Designing a helical minibinder against a plasmid stabilization protein

How can a small protein grip a surface that mixes positive charge with exposed hydrophobic side chains? Lysine and arginine invite salt bridges but compete for them with water, while leucine, valine and tyrosine call for nonpolar partners of the right shape. Such is the site on our target, a plasmid stabilization protein from Desulfovibrionales.

Target sequence: MTRKILYHHDVEEDLESVGTAMARRIVRAIDQKLTQSPLEFGVPLSAGLADFRKLRVGDCRVVYQVRGHEVVVFVLAVGPRRDKEIYKAALRRKVGRSDIFRASGLEKLKK

The starting binder has 70 residues and meets the target with two helices: MTRRELERELERVEDRWERLENRAFALGVLVYEASGADQARILRMFRETDRELDRVDAEAKRIERELRAQ

Predicted structure:
Amino acid sequence: MTRKILYHHDVEEDLESVGTAMARRIVRAIDQKLTQSPLEFGVPLSAGLADFRKLRVGDCRVVYQVRGHEVVVFVLAVGPRRDKEIYKAALRRKVGRSDIFRASGLEKLKK
Amino acid sequence: MTRRELERELERVEDRWERLENRAFALGVLVYEASGADQARILRMFRETDRELDRVDAEAKRIERELRAQ
Repeated sequence: MTRKILYHHDVEEDLESVGTAMARRIVRAIDQKLTQSPLEFGVPLSAGLADFRKLRVGDCRVVYQVRGHEVVVFVLAVGPRRDKEIYKAALRRKVGRSDIFRASGLEKLKK
Repeated sequence: MTRRELERELERVEDRWERLENRAFALGVLVYEASGADQARILRMFRETDRELDRVDAEAKRIERELRAQ
């Protein structure tokens, strides 16, 4: 079962900030791992927030949420490890309006 | 300390970062859900965790500088 991946609109800028090579690696990892097994890849952020998970890609992290019994994956933030701005961005985007998520406009990075 | 010992120490410090980061995110979500005295208490815990992240980052950076000097 292939899951739909939605990205917060600010994630494109996150990907730009990590550089083209890493951005392509991240987008490919999301497409390969999270469309198929979002709960088997990544680790939960906490027991009380098991819907929120973090996927490791090299020196970067992808913060995402799984909703609808694994039907939809929301990518909230992308950034380097050990950077407070990734968790702060994810928090702001989590508490913001959900209608600003969209299907991937990042197809060029998958290649 | 040897290179191997520094690498293990950095690993421990980075694991601590990850645990604190996850805690800060969870506390941040709880602040938006809480009210009154509970909200104030949770916000203090969030701020304390956020400050500890700075200290852990500084320690990680110190170890990284030592590894580069090897």

Every structure and outcome here is computed, and none comes from a binding experiment. Each design is compared with its parent, the best design up to that point, and all mutations are in the binder.

What does E18D, on the first helix, do? Result: the design ranks about level with the parent, which is retained. Glu18 forms salt bridges with the target's Lys54 and Arg61. The shorter aspartate keeps only Lys54, suggesting that Arg61 is a dispensable partner for this position.

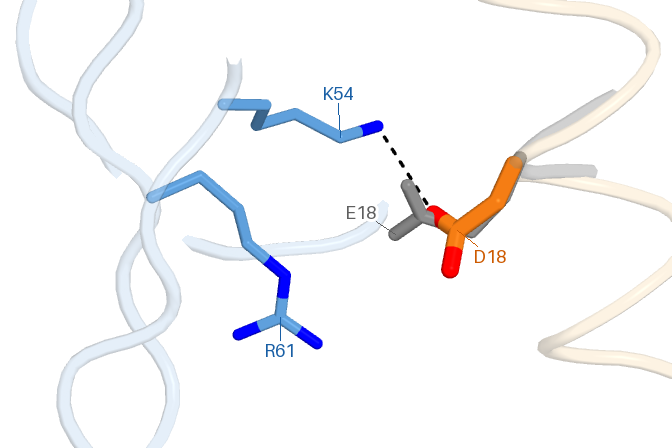
E18D beside the target's Lys54 and Arg61, with the old side chain gray, the new one orange and target residues blue. In every panel, a dashed line is a polar contact in that particular model; only those that persist from model to model count as bonds in the text.

How does D57V, on the second helix, fare? Result: it is predicted to destabilize the complex severely. Asp57 pairs with the target's Arg82, and with valine no reliable binding arrangement emerges. Losing the charge is a plausible cause, though valine is also a poor helix former.

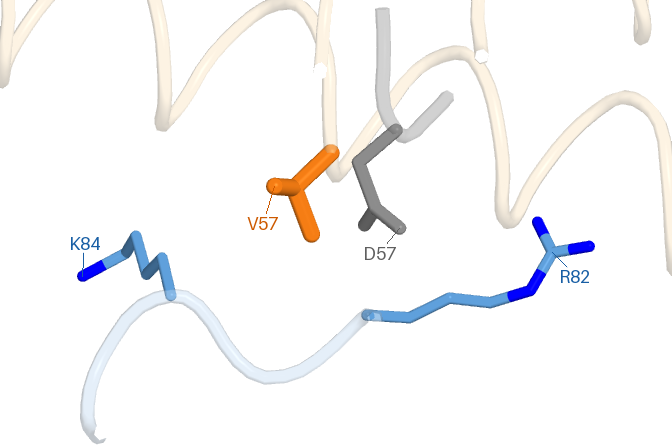
D57V with the target's Arg82 and Lys84.

And E14D, on the first helix? Result: the prediction hardly moves, and Glu14 stays. Aspartate preserves the salt bridges to the target's Arg81 and Arg82, whose long, flexible side chains can presumably accommodate a shorter acid.

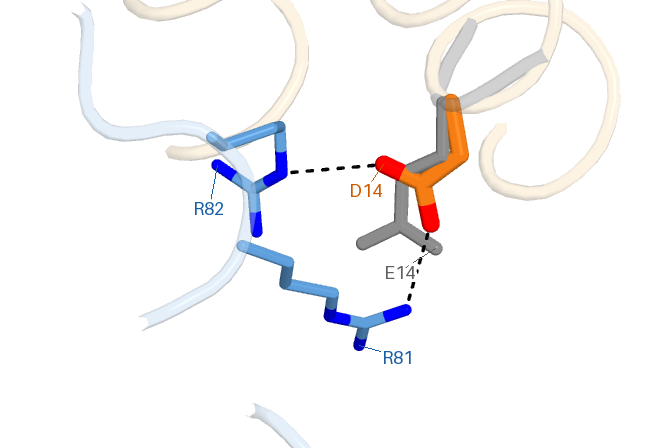
E14D with the target's Arg81 and Arg82.

What if position 18 takes the mutation E18I? Result: the design falls far behind in the prediction, with no dependable placement on the target. Isoleucine cannot replace the glutamate's pairing with the target's Lys54 and Arg61. Since aspartate is tolerated, charge probably matters more here than length.

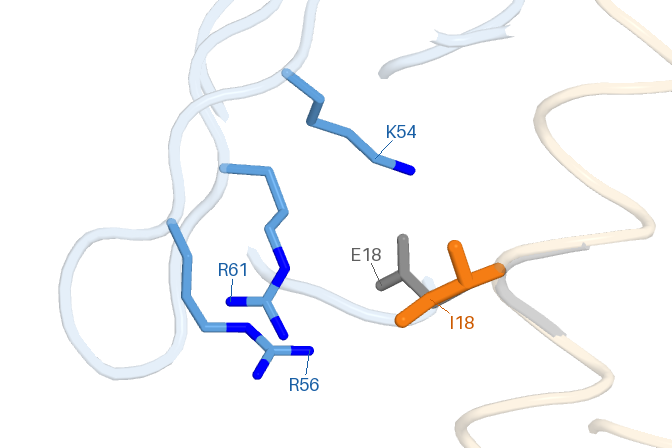
E18I laid onto the parent's pose, with the target's Lys54, Arg56 and Arg61.

What comes of W17R+D50A, one mutation on each helix? Result: binding is predicted to be much weaker, and the arrangement of the complex is uncertain. Trp17 lies against the target's Arg82, Asp83 and Lys84, while Asp50 pairs with its Lys84 and Lys88 and hydrogen-bonds to its Tyr87. Arginine brings positive charge to a basic patch and alanine removes an acid, so either could be responsible.

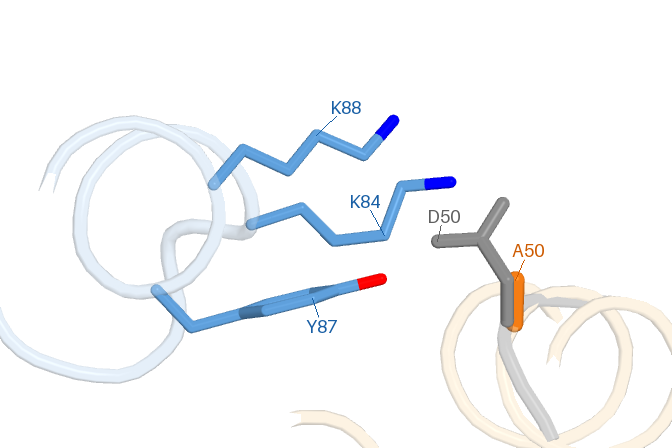
D50A laid onto the parent's pose, with the target's Lys84, Tyr87 and Lys88.

How do the aromatic side chains of E14Y+E18W compare? Result: the design ranks far worse and cannot be placed with confidence. Gone are the acids that engage the target's Arg81, Arg82, Lys54 and Arg61. Aromatic rings can stack against cations, but seem not to compensate here; the share of each mutation is unknown.

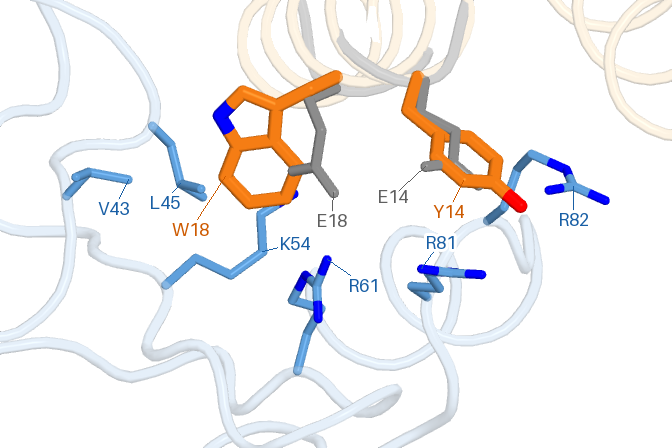
E14Y+E18W laid onto the parent's pose, with the target's Val43, Leu45, Lys54, Arg61, Arg81 and Arg82.

What about E14F+A24V, both on the first helix? Result: a large destabilization of the complex is predicted, leaving no trustworthy structure. Phenylalanine gives up Glu14's salt bridges to the target's Arg81 and Arg82, and valine adds bulk where Ala24 rests on the target's Tyr87. Lost charge, crowding or both may be at work.

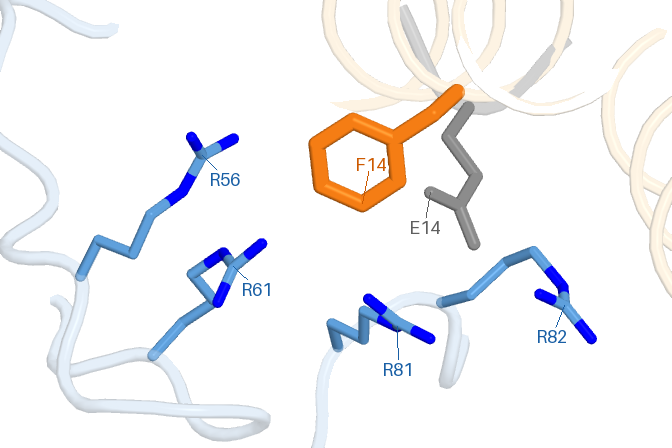
E14F laid onto the parent's pose, with the target's Arg56, Arg61, Arg81 and Arg82.

Does L53M, on the second helix, make a difference? Result: it comes out roughly even, and Leu53 is kept. Methionine covers the target's Lys84 and Tyr87 just as leucine does, so either nonpolar side chain seems to serve. Elsewhere, the binder's Asn22 loses its hydrogen bond to the target's Lys54 at no evident cost.

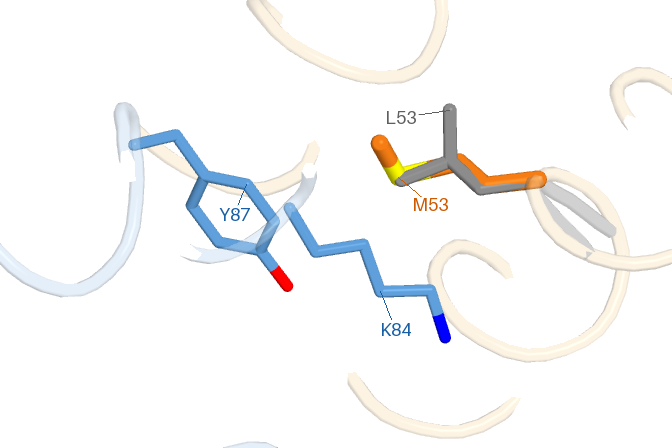
L53M with the target's Lys84 and Tyr87, the old binder laid onto the new pose.

What follows from E64A, late in the second helix? Result: the design is predicted to bind far more weakly, in no well-defined position. Alanine cannot make Glu64's salt bridge to the target's Arg82. The binder's Glu14 and Asp57 also pair with that arginine, but apparently cannot make up the loss.

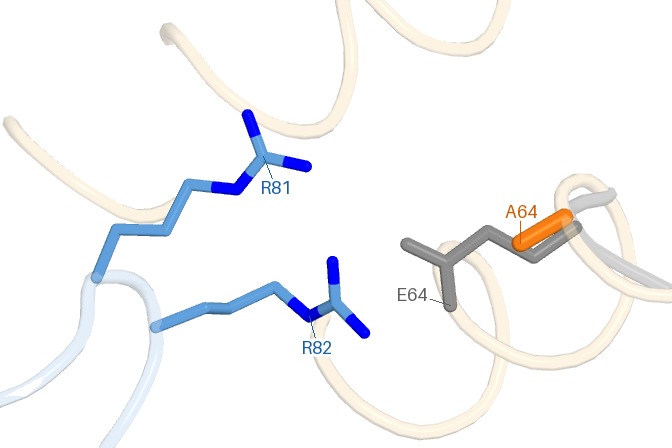
E64A laid onto the parent's pose, with the target's Arg81 and Arg82.

How does V29I, on the first helix, turn out? Result: it is predicted to stabilize the complex, and this design becomes the parent. Val29 touches the target's Leu49; isoleucine keeps that contact and also reaches its Leu91. The extra carbon probably buries more hydrophobic surface.

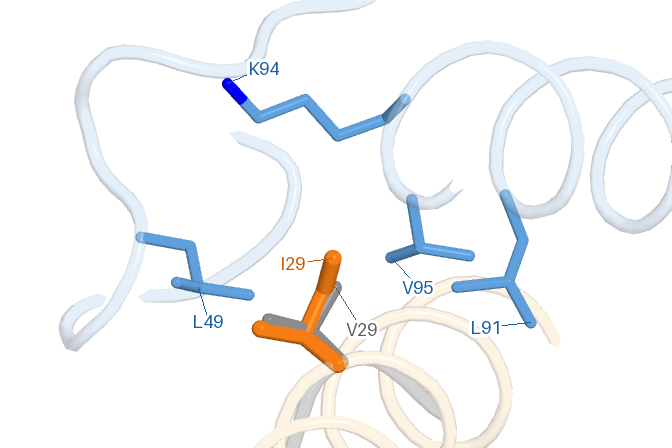
V29I with the target's Leu49, Leu91, Lys94 and Val95.

What happens with I29V+F46Y, which spans both helices? Result: the ranking is essentially unchanged, and the parent stands. Valine retreats from the target's Leu91. So does position 46, where tyrosine stays against the target's Tyr87 and adds a hydrogen bond to it. That bond may offset the lost packing, but the paired mutations leave this open.

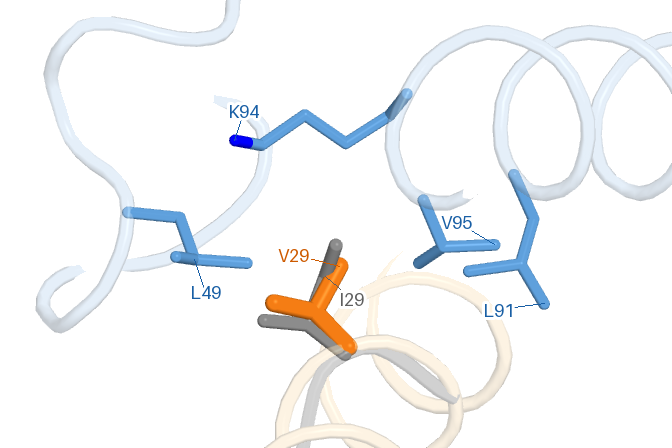
I29V with the target's Leu49, Leu91, Lys94 and Val95.

Where does E21D, on the first helix, land? Result: far behind in the prediction, without a credible bound arrangement. Glu21 pairs with the target's Lys54 and lies against its Tyr87. Aspartate keeps the charge, so this position, unlike 14 and 18, appears to need glutamate's reach.

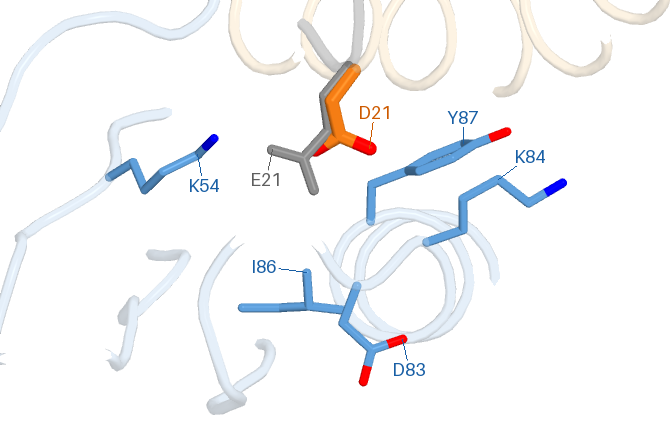
E21D laid onto the parent's pose, with the target's Lys54, Asp83, Lys84, Ile86 and Tyr87.

What does position 14 make of E14T? Result: the design ranks worse. Threonine only grazes the target's Arg82, and the salt bridges to that residue and Arg81 disappear. Set beside the harmless aspartate, this suggests a need for negative charge that a hydroxyl cannot meet.

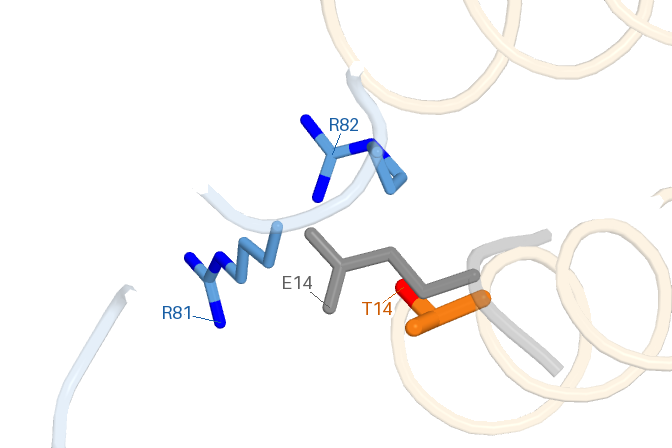
E14T with the target's Arg81 and Arg82.

What is the effect of F25I, midway along the first helix? Result: the design is predicted to bind much more tightly and takes over as parent. Phe25 contacts the target's Leu45, Leu49, Phe52, Ala90 and Leu91; isoleucine keeps Leu45 and otherwise turns to Val63, Ile86 and Tyr87. The binder's Glu21 trades the target's Tyr87 for Ile86 and gains a salt bridge to Arg61. Its Ile29 now meets the target's Phe52, while its Trp17 leaves the target's Asp83 and Lys84. The smaller, branched side chain probably lets the helix seat more snugly.

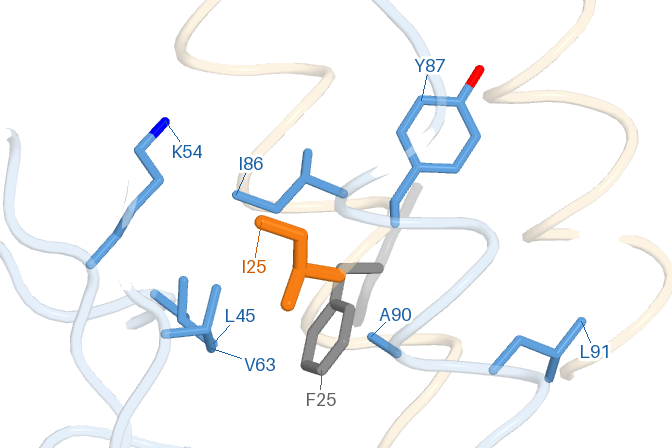
F25I with the target's Leu45, Lys54, Val63, Ile86, Tyr87, Ala90 and Leu91.

How does the first helix take E21L+A24I? Result: the design ranks much worse, and the binder shifts on the target. Leu21 touches the target's Tyr87 but forfeits Glu21's contacts with Lys54, Arg61 and Ile86. Ile24 loses the alanine's steady contact with Tyr87, and the binder's Ile25 slips off the target's Val63. Missing charge or added bulk could explain the displacement.

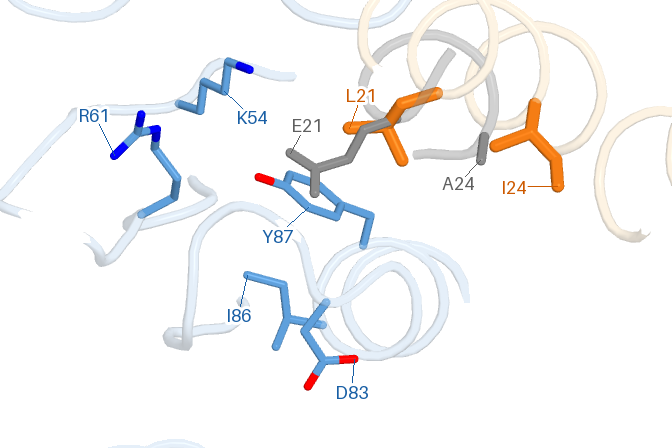
E21L+A24I with the target's Lys54, Arg61, Asp83, Ile86 and Tyr87.

What does F46Y do alone in this parent? Result: it is predicted to destabilize the complex greatly. Phe46 contacts the target's Tyr87 and Leu91; tyrosine keeps only Tyr87, this time without a hydrogen bond. The binder moves, parting its Glu21 from the target's Arg61 and Ile86 and its Ile25 from Val63. The hydroxyl, tolerated alongside Phe25 and Val29, seems incompatible with the newer seating.

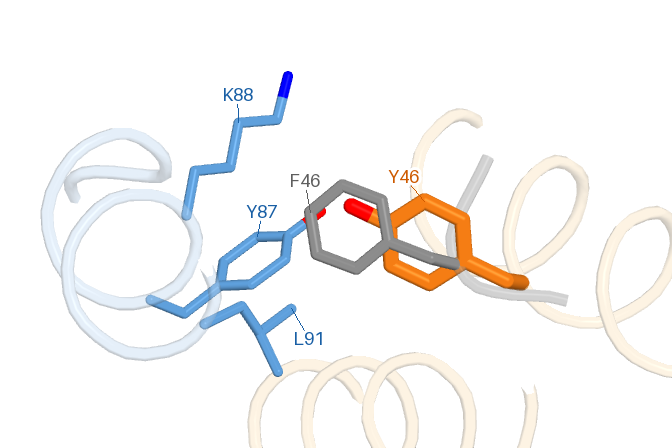
F46Y with the target's Tyr87, Lys88 and Leu91.

How does M45Q+A60V, on the second helix, perform? Result: it comes out far behind in the prediction. Neither methionine nor glutamine at 45 contacts the target steadily. Val60 touches the target's Arg82 as alanine does, but the binder's Asp57 no longer packs against that arginine. Valine may disturb this cluster, though it is not tested alone.

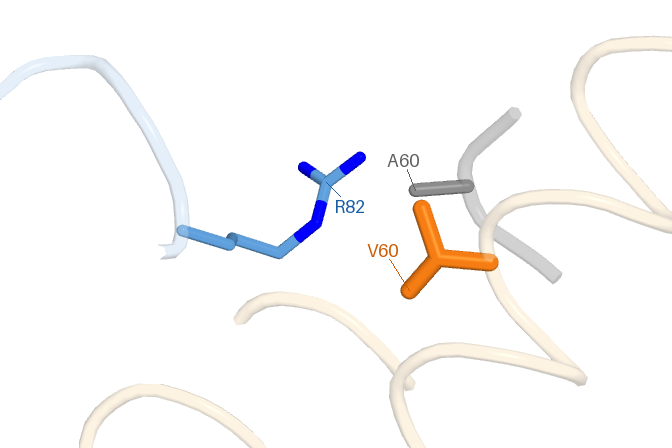
A60V with the target's Arg82.

And E33M+M45Q, one mutation on each helix? Result: the design comes out ahead in the prediction and is carried forward. Glu33 has no lasting contact with the target, whereas methionine rests on its Leu49; position 45 again stays clear. An extended hydrophobic patch is a plausible explanation, but the two mutations cannot be credited separately.

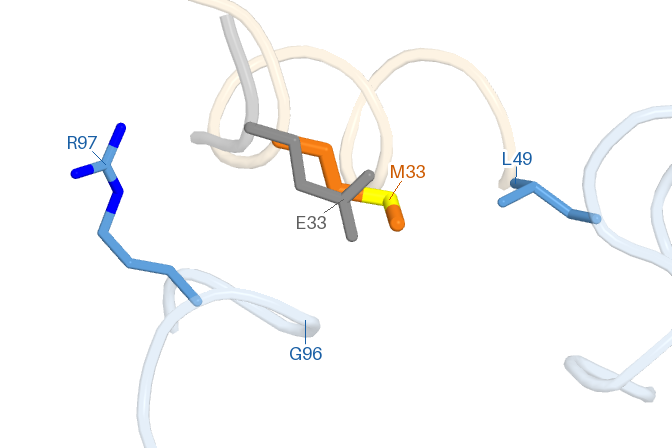
E33M with the target's Leu49, Gly96 and Arg97.

This design, carrying F25I+V29I+E33M+M45Q, is the best overall and ranks far better than the start, with a confidently predicted interface: MTRRELERELERVEDRWERLENRAIALGILVYMASGADQARILRQFRETDRELDRVDAEAKRIERELRAQ

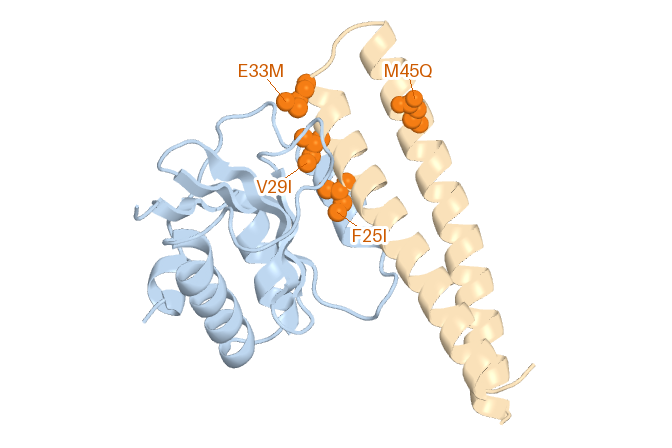
The final complex, with the target pale blue, the binder pale orange and side chains that differ from the start as orange spheres.

What, then, does this target want? The predictions favor acids facing its basic residues. The binder's Glu14, Asp57 and Glu64 surround the target's Arg82, its Glu18 and Glu21 engage the target's Lys54, and its Asp50 and Asp54 meet the target's Lys84. Aspartate can serve at 14 or 18, but 21 appears to need glutamate.

On the nonpolar surface, the predictions favor fit over size: isoleucine at binder position 25 against the target's Leu45, Val63, Ile86 and Tyr87, isoleucine at 29 and possibly methionine at 33 against its Leu49, and phenylalanine at 46 against its Tyr87 and Leu91. Leucine or methionine suits position 53.

The predictions argue against neutralizing the acids at 14, 18, 57 and 64, and against tyrosine at 46 once Ile25 and Ile29 are present. More tentatively, since the evidence comes from paired mutations, they favor keeping the binder's Trp17 and Asp50 and avoiding larger side chains at Ala24 and Ala60.